# Nanobody design against a cytokinin riboside 5'-monophosphate phosphoribohydrolase

The target is cytokinin riboside 5'-monophosphate phosphoribohydrolase from Mesangiospermae.

Target sequence: MARQADAFIALPGGYGTLEELLEVITWAQLGIHDKPVGLLNVDGYYNSLLSFIDKAVDEGFIAPSARHIIVSAQNAQELLSKLEV

Starting nanobody, numbered sequentially along the chain: QVQLQESGGGLVQPGGSLRLSCTASESIERILAMGWYRQISGKERELVARIYFEDGPTDYSDSVKGRFTITRDNTKNTVYLQMNSLKRGDTAVYYCNAYLAYRLRLRQIWGQGTQVTVSS

Backbone model:
Amino acid sequence: MARQADAFIALPGGYGTLEELLEVITWAQLGIHDKPVGLLNVDGYYNSLLSFIDKAVDEGFIAPSARHIIVSAQNAQELLSKLEV
Amino acid sequence: QVQLQESGGGLVQPGGSLRLSCTASESIERILAMGWYRQISGKERELVARIYFEDGPTDYSDSVKGRFTITRDNTKNTVYLQMNSLKRGDTAVYYCNAYLAYRLRLRQIWGQGTQVTVSS
Repeated sequence: MARQADAFIALPGGYGTLEELLEVITWAQLGIHDKPVGLLNVDGYYNSLLSFIDKAVDEGFIAPSARHIIVSAQNAQELLSKLEV
Repeated sequence: QVQLQESGGGLVQPGGSLRLSCTASESIERILAMGWYRQISGKERELVARIYFEDGPTDYSDSVKGRFTITRDNTKNTVYLQMNSLKRGDTAVYYCNAYLAYRLRLRQIWGQGTQVTVSS
């Protein structure tokens, strides 16, 4: 069977996860891929990152359209549902 | 490379029961969810049931709710589909499916499929 899912998902993690996450977000901004980028925000783990990104949008460093590259949910059930749309 | 090992299936009369099982081989990839899709002859593959590994919620298609139950063996990467009150319309090839995550890559894998035939 050929690979079925064609998406990115960041699980809770440290610097390596964040580096890879920002890399795939930047590639989406540049149009290099059109795959969904999901953020699995278990127990609010990524709340501070999302708040920082929202501030970067407010300050004009990130375009509002680029904010929507990331789709997040607090559990896999909700997140996979959003990625499958 | 993760592989899905399916068992169960076969021929059963309407109103009967069958139990499918599926085991994912050991891997560095994290399993987010496992379940079954089915392909009824002449139709597209459709979700039947799914269980999410972290917190345990389940999804069922409307056509099987109340009749099918998906469960997980918490000690291994095995899921079971208990199919009760089977109807002729449940005749299909049932495919085990898993969502896997590794290094930000999300992918699905599929079993080879198991025939379930409901006929008198």

All structures and effects here come from computational prediction, and none is measured.

## Trial 1

The L106->I/R107->W change in CDR3 is predicted to hurt binding. The tryptophan lies against target R3 and Q4, where arginine only grazed A5. The isoleucine reaches target V85 but gives up leucine's contact with L80 and its backbone hydrogen bond to A7. Binder R50 and Y99 also lose their polar links to target E84. These losses may outweigh the new packing, and the starting design remains the current lead.

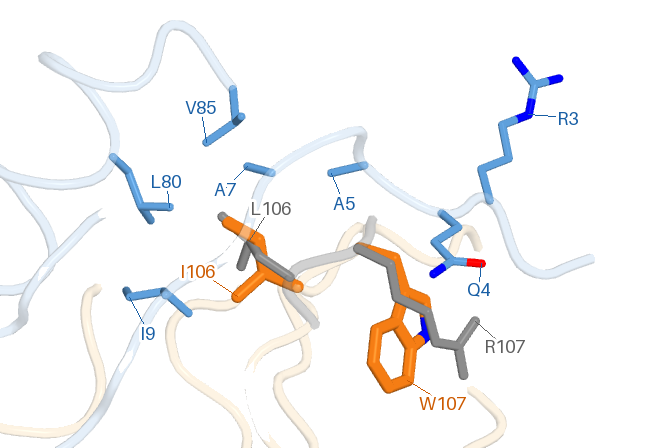
L106->I/R107->W near target R3, Q4, A7, L80 and V85, with old side chains gray, new ones orange and target residues blue. Each close-up shows one of several predicted models, with close polar atoms joined by dashes; the discussion ignores those that don't recur across predictions.

## Trial 2

When P57->L/R105->N/R107->W is introduced, the modeled complex is tighter. In CDR2, leucine keeps proline's contact with target Q77. In CDR3, N105 settles against target A5, where arginine only skimmed A7 and F8, and W107 again covers R3 and Q4. Binder R50 loses its salt bridge to target E84 here too, so that bridge appears dispensable. All three mutations enter the current lead, with the credit unresolved.

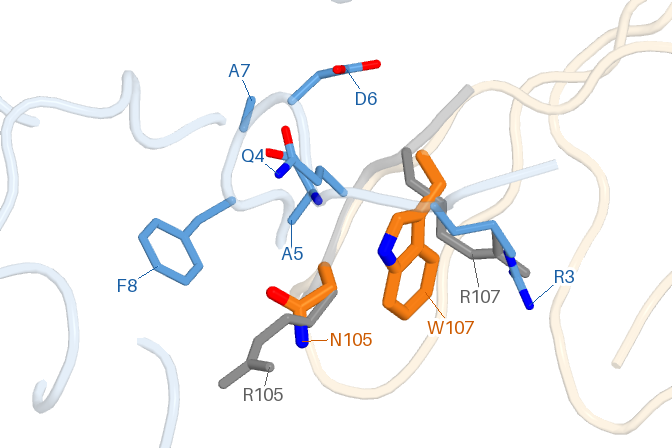
R105->N/R107->W beside target R3, Q4, A5, A7 and F8.

## Trial 3

The model suggests that D55->S/L100->N loosens binding relative to the current lead. Serine loses the faint touch that CDR2 residue D55 made with target N75, and CDR3 position 100 has no stable contact before or after. The contacts do not explain the decline, and the pair is dropped.

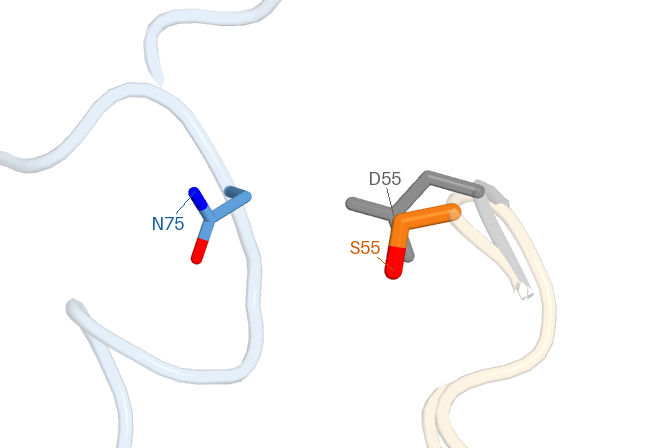
D55->S near target N75.

## Trial 4

The E29->V/L104->N variant is a predicted weaker binder. CDR1 position 29 stays off the interface. Binder L104 occupied a largely nonpolar site formed by target I9, A10, T17, E20 and L21. Asparagine keeps the backbone bond to I9, touches F8 and hydrogen-bonds to E20, but abandons leucine's packing. Binder R103 also loses its salt bridge to target E20. The new polar bond seems a poor trade, and neither mutation stays.

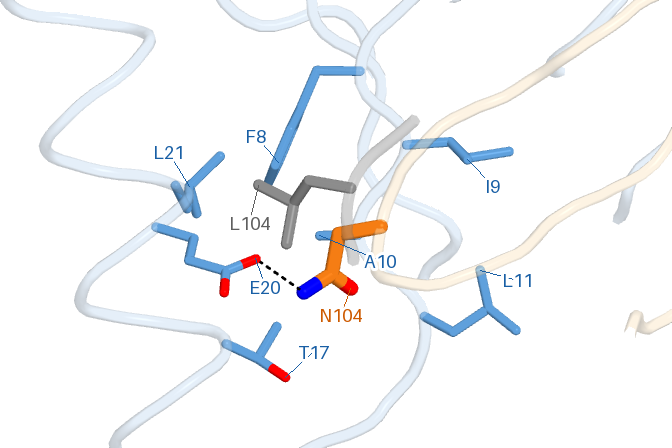
L104->N among target F8, I9, A10, E20 and L21.

## Trial 5

The L32->H/E54->Y/W107->F change is predicted to hurt badly. In the current lead, L32 of CDR1 brushes target I9 and L11, E54 of CDR2 rests on V42, and W107 covers R3 and Q4. The variant cannot be placed reliably on the target, so it is discarded without revealing which mutation is responsible.

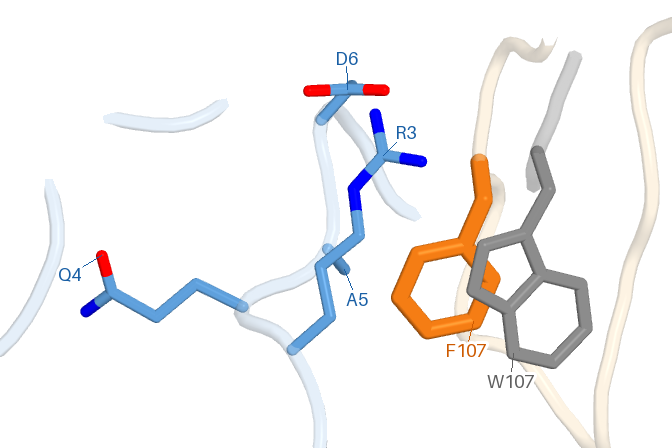
W107->F with target R3, Q4, A5 and D6.

## Trial 6

With L32->F/D59->N, the computed complex is weaker. Phenylalanine extends to target I9, A76 and L80, where leucine made only glancing contacts. In CDR2, N59 still touches target Q77 but lacks aspartate's hydrogen bond. Binder L57, L104 and L106 lose contact with target Q77, T17 and L80, respectively. The ring may displace existing packing, or the lost bond may matter more. The current lead stands.

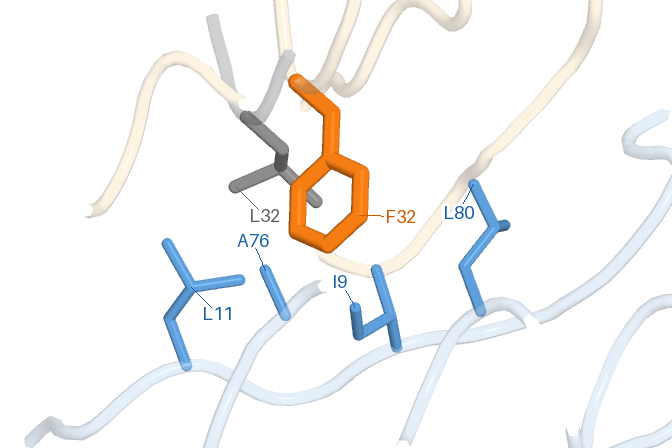
L32->F facing target I9, L11, A76 and L80.

## Trial 7

Modeling suggests that Y99->L/A101->F/N105->W greatly loosens binding. Within CDR3, L99 adds target V85 to its L80 contact, F101 adds I9 to L11, and W105 moves from A5 to F8. Meanwhile, binder R30, L104 and L106 part from target L11, T17 and L80, respectively. The two new rings may distort the loop's fit, and the set is rejected.

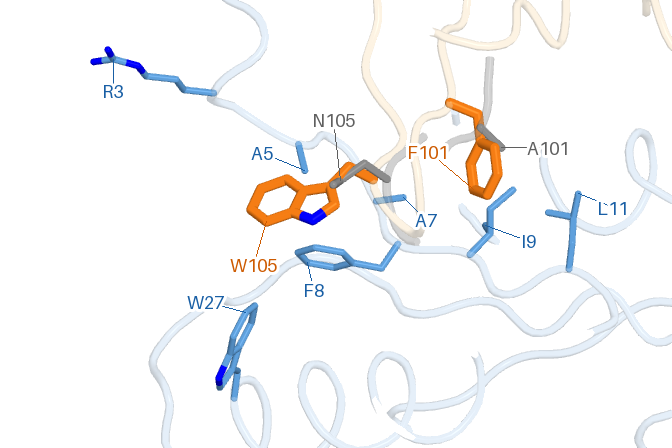
N105->W/A101->F near target A5, F8, I9 and L11.

## Trial 8

For R30->T/Q108->E, the prediction is an improved binder. In CDR1, threonine preserves arginine's contact with target L11. In CDR3, Q108 made a backbone hydrogen bond involving target D6, whereas E108 pairs backbones with R3 and forms a salt bridge to it. Binder I109 gains target A2, and L106 gains V85 while losing its backbone bond to A7. Charge pairing near the target's N-terminus is a plausible cause, though it is not isolated. Both mutations join the current lead.

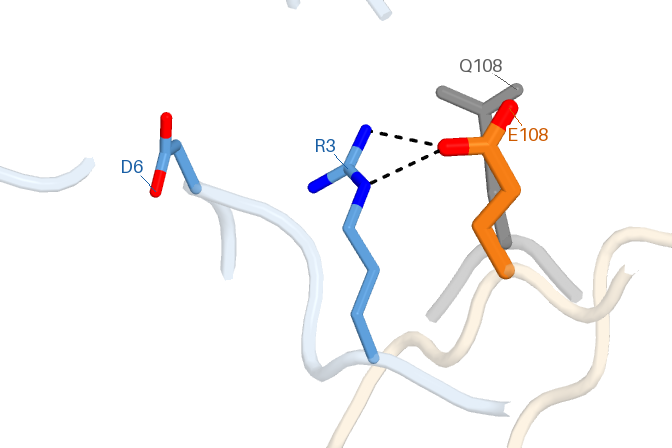
Q108->E beside target R3 and D6.

## Trial 9

The D55->R/L104->I change seems to hurt predicted binding. R55 only skims target Q74 and N75, engaging little more than aspartate did. I104 retains the backbone bond to target I9 and reaches F8 and V24, but lets go of L21. Isoleucine branches closer to the backbone and may fit less well, although the charge reversal at 55 could also contribute. Neither is kept.

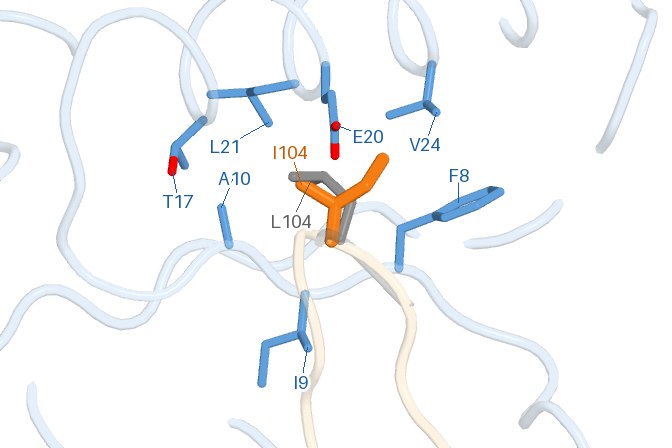
L104->I among target F8, I9, L21 and V24.

## Trial 10

Introducing L104->W/I109->M gives a weaker modeled complex. Tryptophan keeps the backbone bond to target I9 but lies against T17 and E20, leaving A10 and L21. The salt bridge from binder R103 to target E20 disappears, and M109 only brushes target M1 and A2, where isoleucine sat against A2. The ring may be too large for leucine's site. The current lead is unchanged.

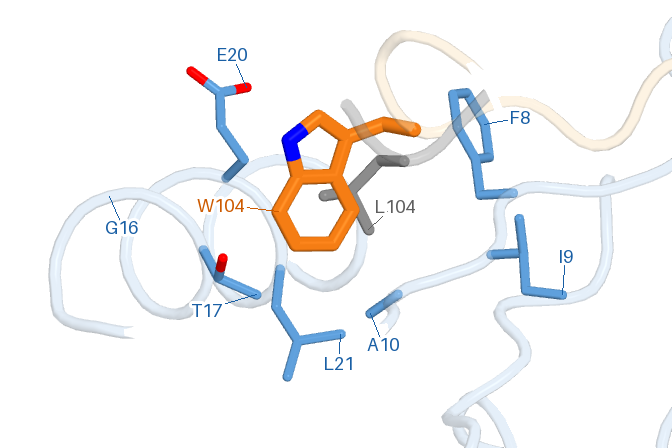
L104->W near target A10, T17, E20 and L21.

## Trial 11

The modeled complex suggests that D55->N/L104->F/E108->Q loosens binding sharply. Position 55 still just grazes target N75. F104 behaves like tryptophan, leaving target A10 and L21, and binder R103 again loses its bridge to E20. Neutral Q108 gives up the salt bridge to target R3 and pairs backbones with Q4 instead, while the backbone bond of binder L106 moves from target A5 to A7. CDR3 appears to slip along the target, and the set is dropped.

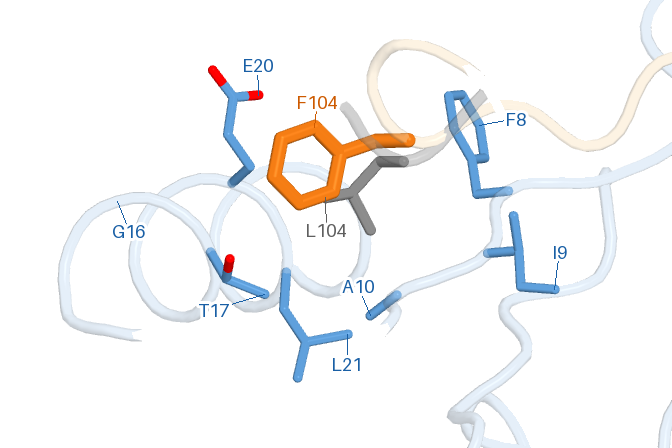
L104->F near target I9, A10, T17, E20 and L21.

## Trial 12

The N105->R/L106->I variant is computed to be a better binder. The restored arginine trades asparagine's hydrogen bond to target Q4 for packing against Q4 and F8. I106 keeps the backbone bond to target A5 and contacts with A5, I9 and V85, exchanging L80 for A7.

In trial 1, L106->I cost a backbone bond and came with a weaker prediction. Here the bond survives, perhaps because the loop sits differently with E108 present. The variant becomes the current lead.

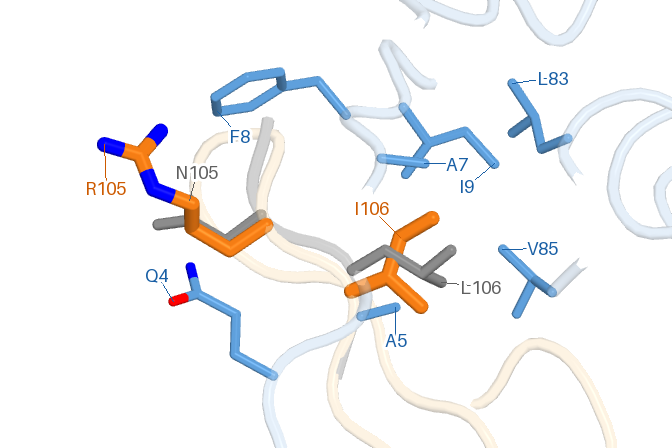
L106->I/N105->R along target Q4, A5, A7, F8, I9 and V85.

## Trial 13

The L32->Y/Y52->F/L104->T change is expected to hurt binding severely. Y32 spreads beyond target L80 to I9, L11 and A76, hydrogen-bonding to the A76 backbone. In CDR2, F52 preserves tyrosine's contacts with target A76, Q77 and L80. T104 hydrogen-bonds to target E20 but loses packing against I9, and binder I106 leaves target V85. Looser CDR3 packing may outweigh the additions, though the contacts hardly explain so large a decline. Nothing is carried forward.

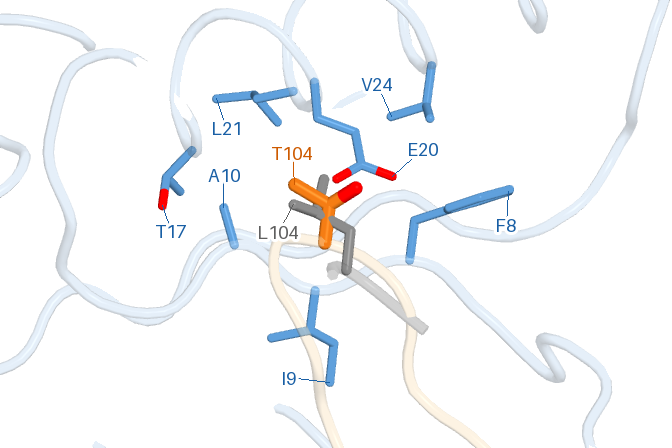
L104->T among target I9, A10, E20 and L21.

## Trial 14

When L104->N/I109->H is introduced, the predicted complex is much weaker. H109 retains the contact with target A2. As in trial 4, N104 hydrogen-bonds to target E20 and loses packing with I9, A10 and L21, while binder R103 loses its salt bridge. Binder I106 also releases target A7 and V85. The repetition suggests that a polar amide suits position 104 poorly, and the current lead stands.

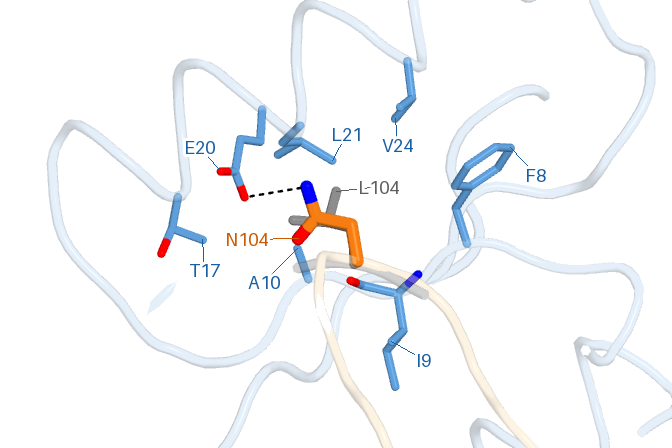
L104->N with target I9, A10, E20 and L21.

## Trial 15

The model indicates that Y52->T/D59->S/L104->I greatly loosens binding. The smaller T52 no longer reaches target L80, and S59 only grazes Q77, without aspartate's hydrogen bond. I104 keeps leucine's partners and adds target F8 and V24, though binder I106 loses V85. A thinner CDR2 contact with the target helix may therefore be the larger cost. All three are discarded.

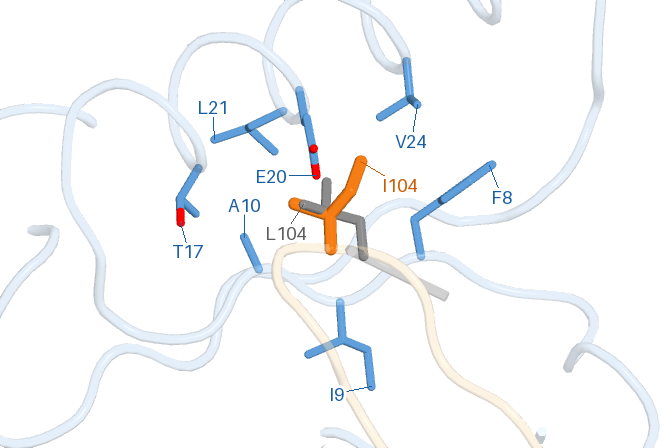
L104->I surrounded by target F8, I9, A10, E20, L21 and V24.

## Trial 16

For D59->L/L104->V, the predicted verdict is a much impaired binder. L59 cannot hydrogen-bond to target Q77 and has no lasting contact. The shorter V104 keeps its backbone bond to target I9 but loses the packing there. Binder Y99 and I106 both leave target V85, and R105 leaves F8. New links from binder E54 to target N75 and A76 apparently cannot compensate, and the pair is dropped.

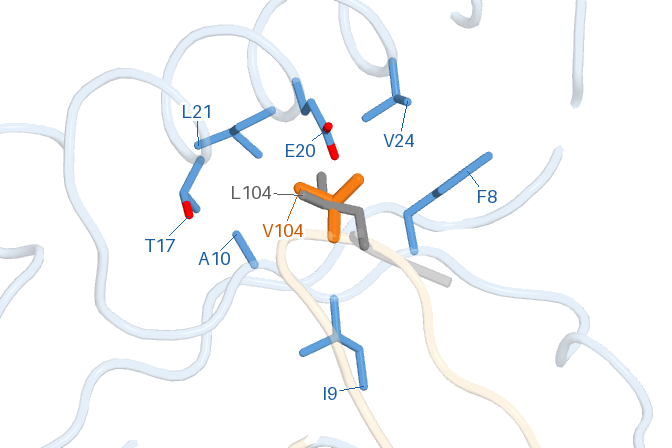
L104->V near target I9, A10, E20 and L21.

## Trial 17

The Y52->L/A101->G/I106->L change is predicted to be very damaging. It removes the ring against target A76, Q77 and L80, and the methyl group against L11, and reverts the residue lying along A5, A7 and I9. No dependable bound arrangement emerges. Earlier leads tolerated L106, so the lost ring or glycine's flexibility is the likelier cause. The current lead is retained.

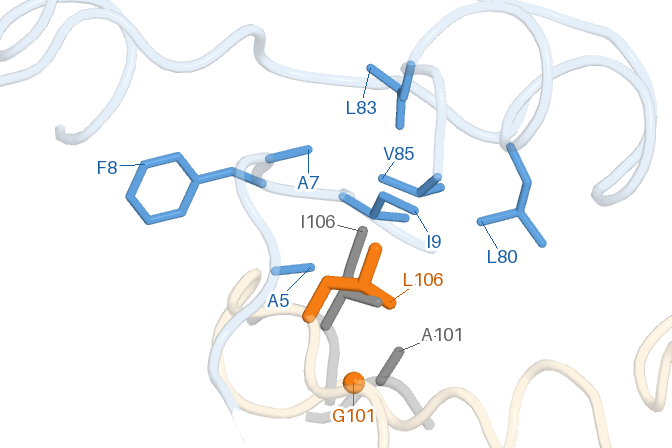
I106->L/A101->G with target A5, A7, I9 and V85.

## Trial 18

With D59->Y/I106->V, the modeled complex is far weaker. Y59 loses the hydrogen bond to target Q77 and finds no replacement. V106, one carbon shorter, keeps target A5 and I9 but loses A7 and V85, and binder A101 leaves target L11. Both mutations remove interactions, so either could be responsible, and neither is kept.

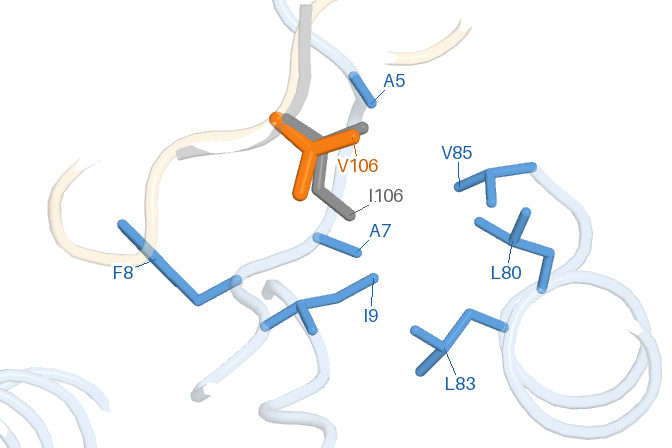
I106->V near target A5, A7, I9 and V85.

## Final design and what the predictions favor

The best design comes from trial 12 and is predicted to bind far better than the start, with a confidently modeled interface. It carries R30->T/P57->L/L106->I/R107->W/Q108->E.

Final sequence: QVQLQESGGGLVQPGGSLRLSCTASESIETILAMGWYRQISGKERELVARIYFEDGLTDYSDSVKGRFTITRDNTKNTVYLQMNSLKRGDTAVYYCNAYLAYRLRIWEIWGQGTQVTVSS

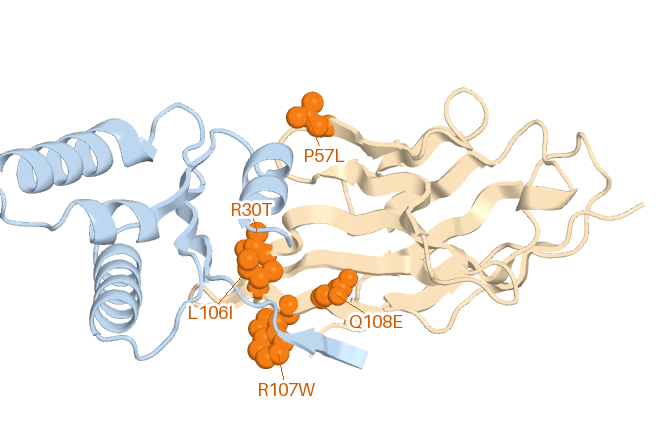
The final complex, with the target pale blue, the binder pale orange and side chains that differ from the start as orange spheres.

The predictions favor a CDR3 running along the target's N-terminal segment, with backbone bonds from binder L104, I106, E108 and framework W110 to target I9, A5, R3 and M1, respectively. They favor leucine at 104 against target I9, A10 and L21, beside an R103 that bridges to target E20. Position 106 suits isoleucine or leucine, depending on context. Tryptophan at 107 covers target R3 and Q4, and glutamate at 108 complements the charge of R3.

In CDR2, they favor tyrosine at 52 against target A76, Q77 and L80, and aspartate at 59 to hydrogen-bond with Q77.

Mutations always came in groups, so individual effects remain inferences. Still, the predictions argue against polar, aromatic or beta-branched residues at binder position 104, replacing D59, shrinking Y52, and placing rings at 32, even when these create new contacts.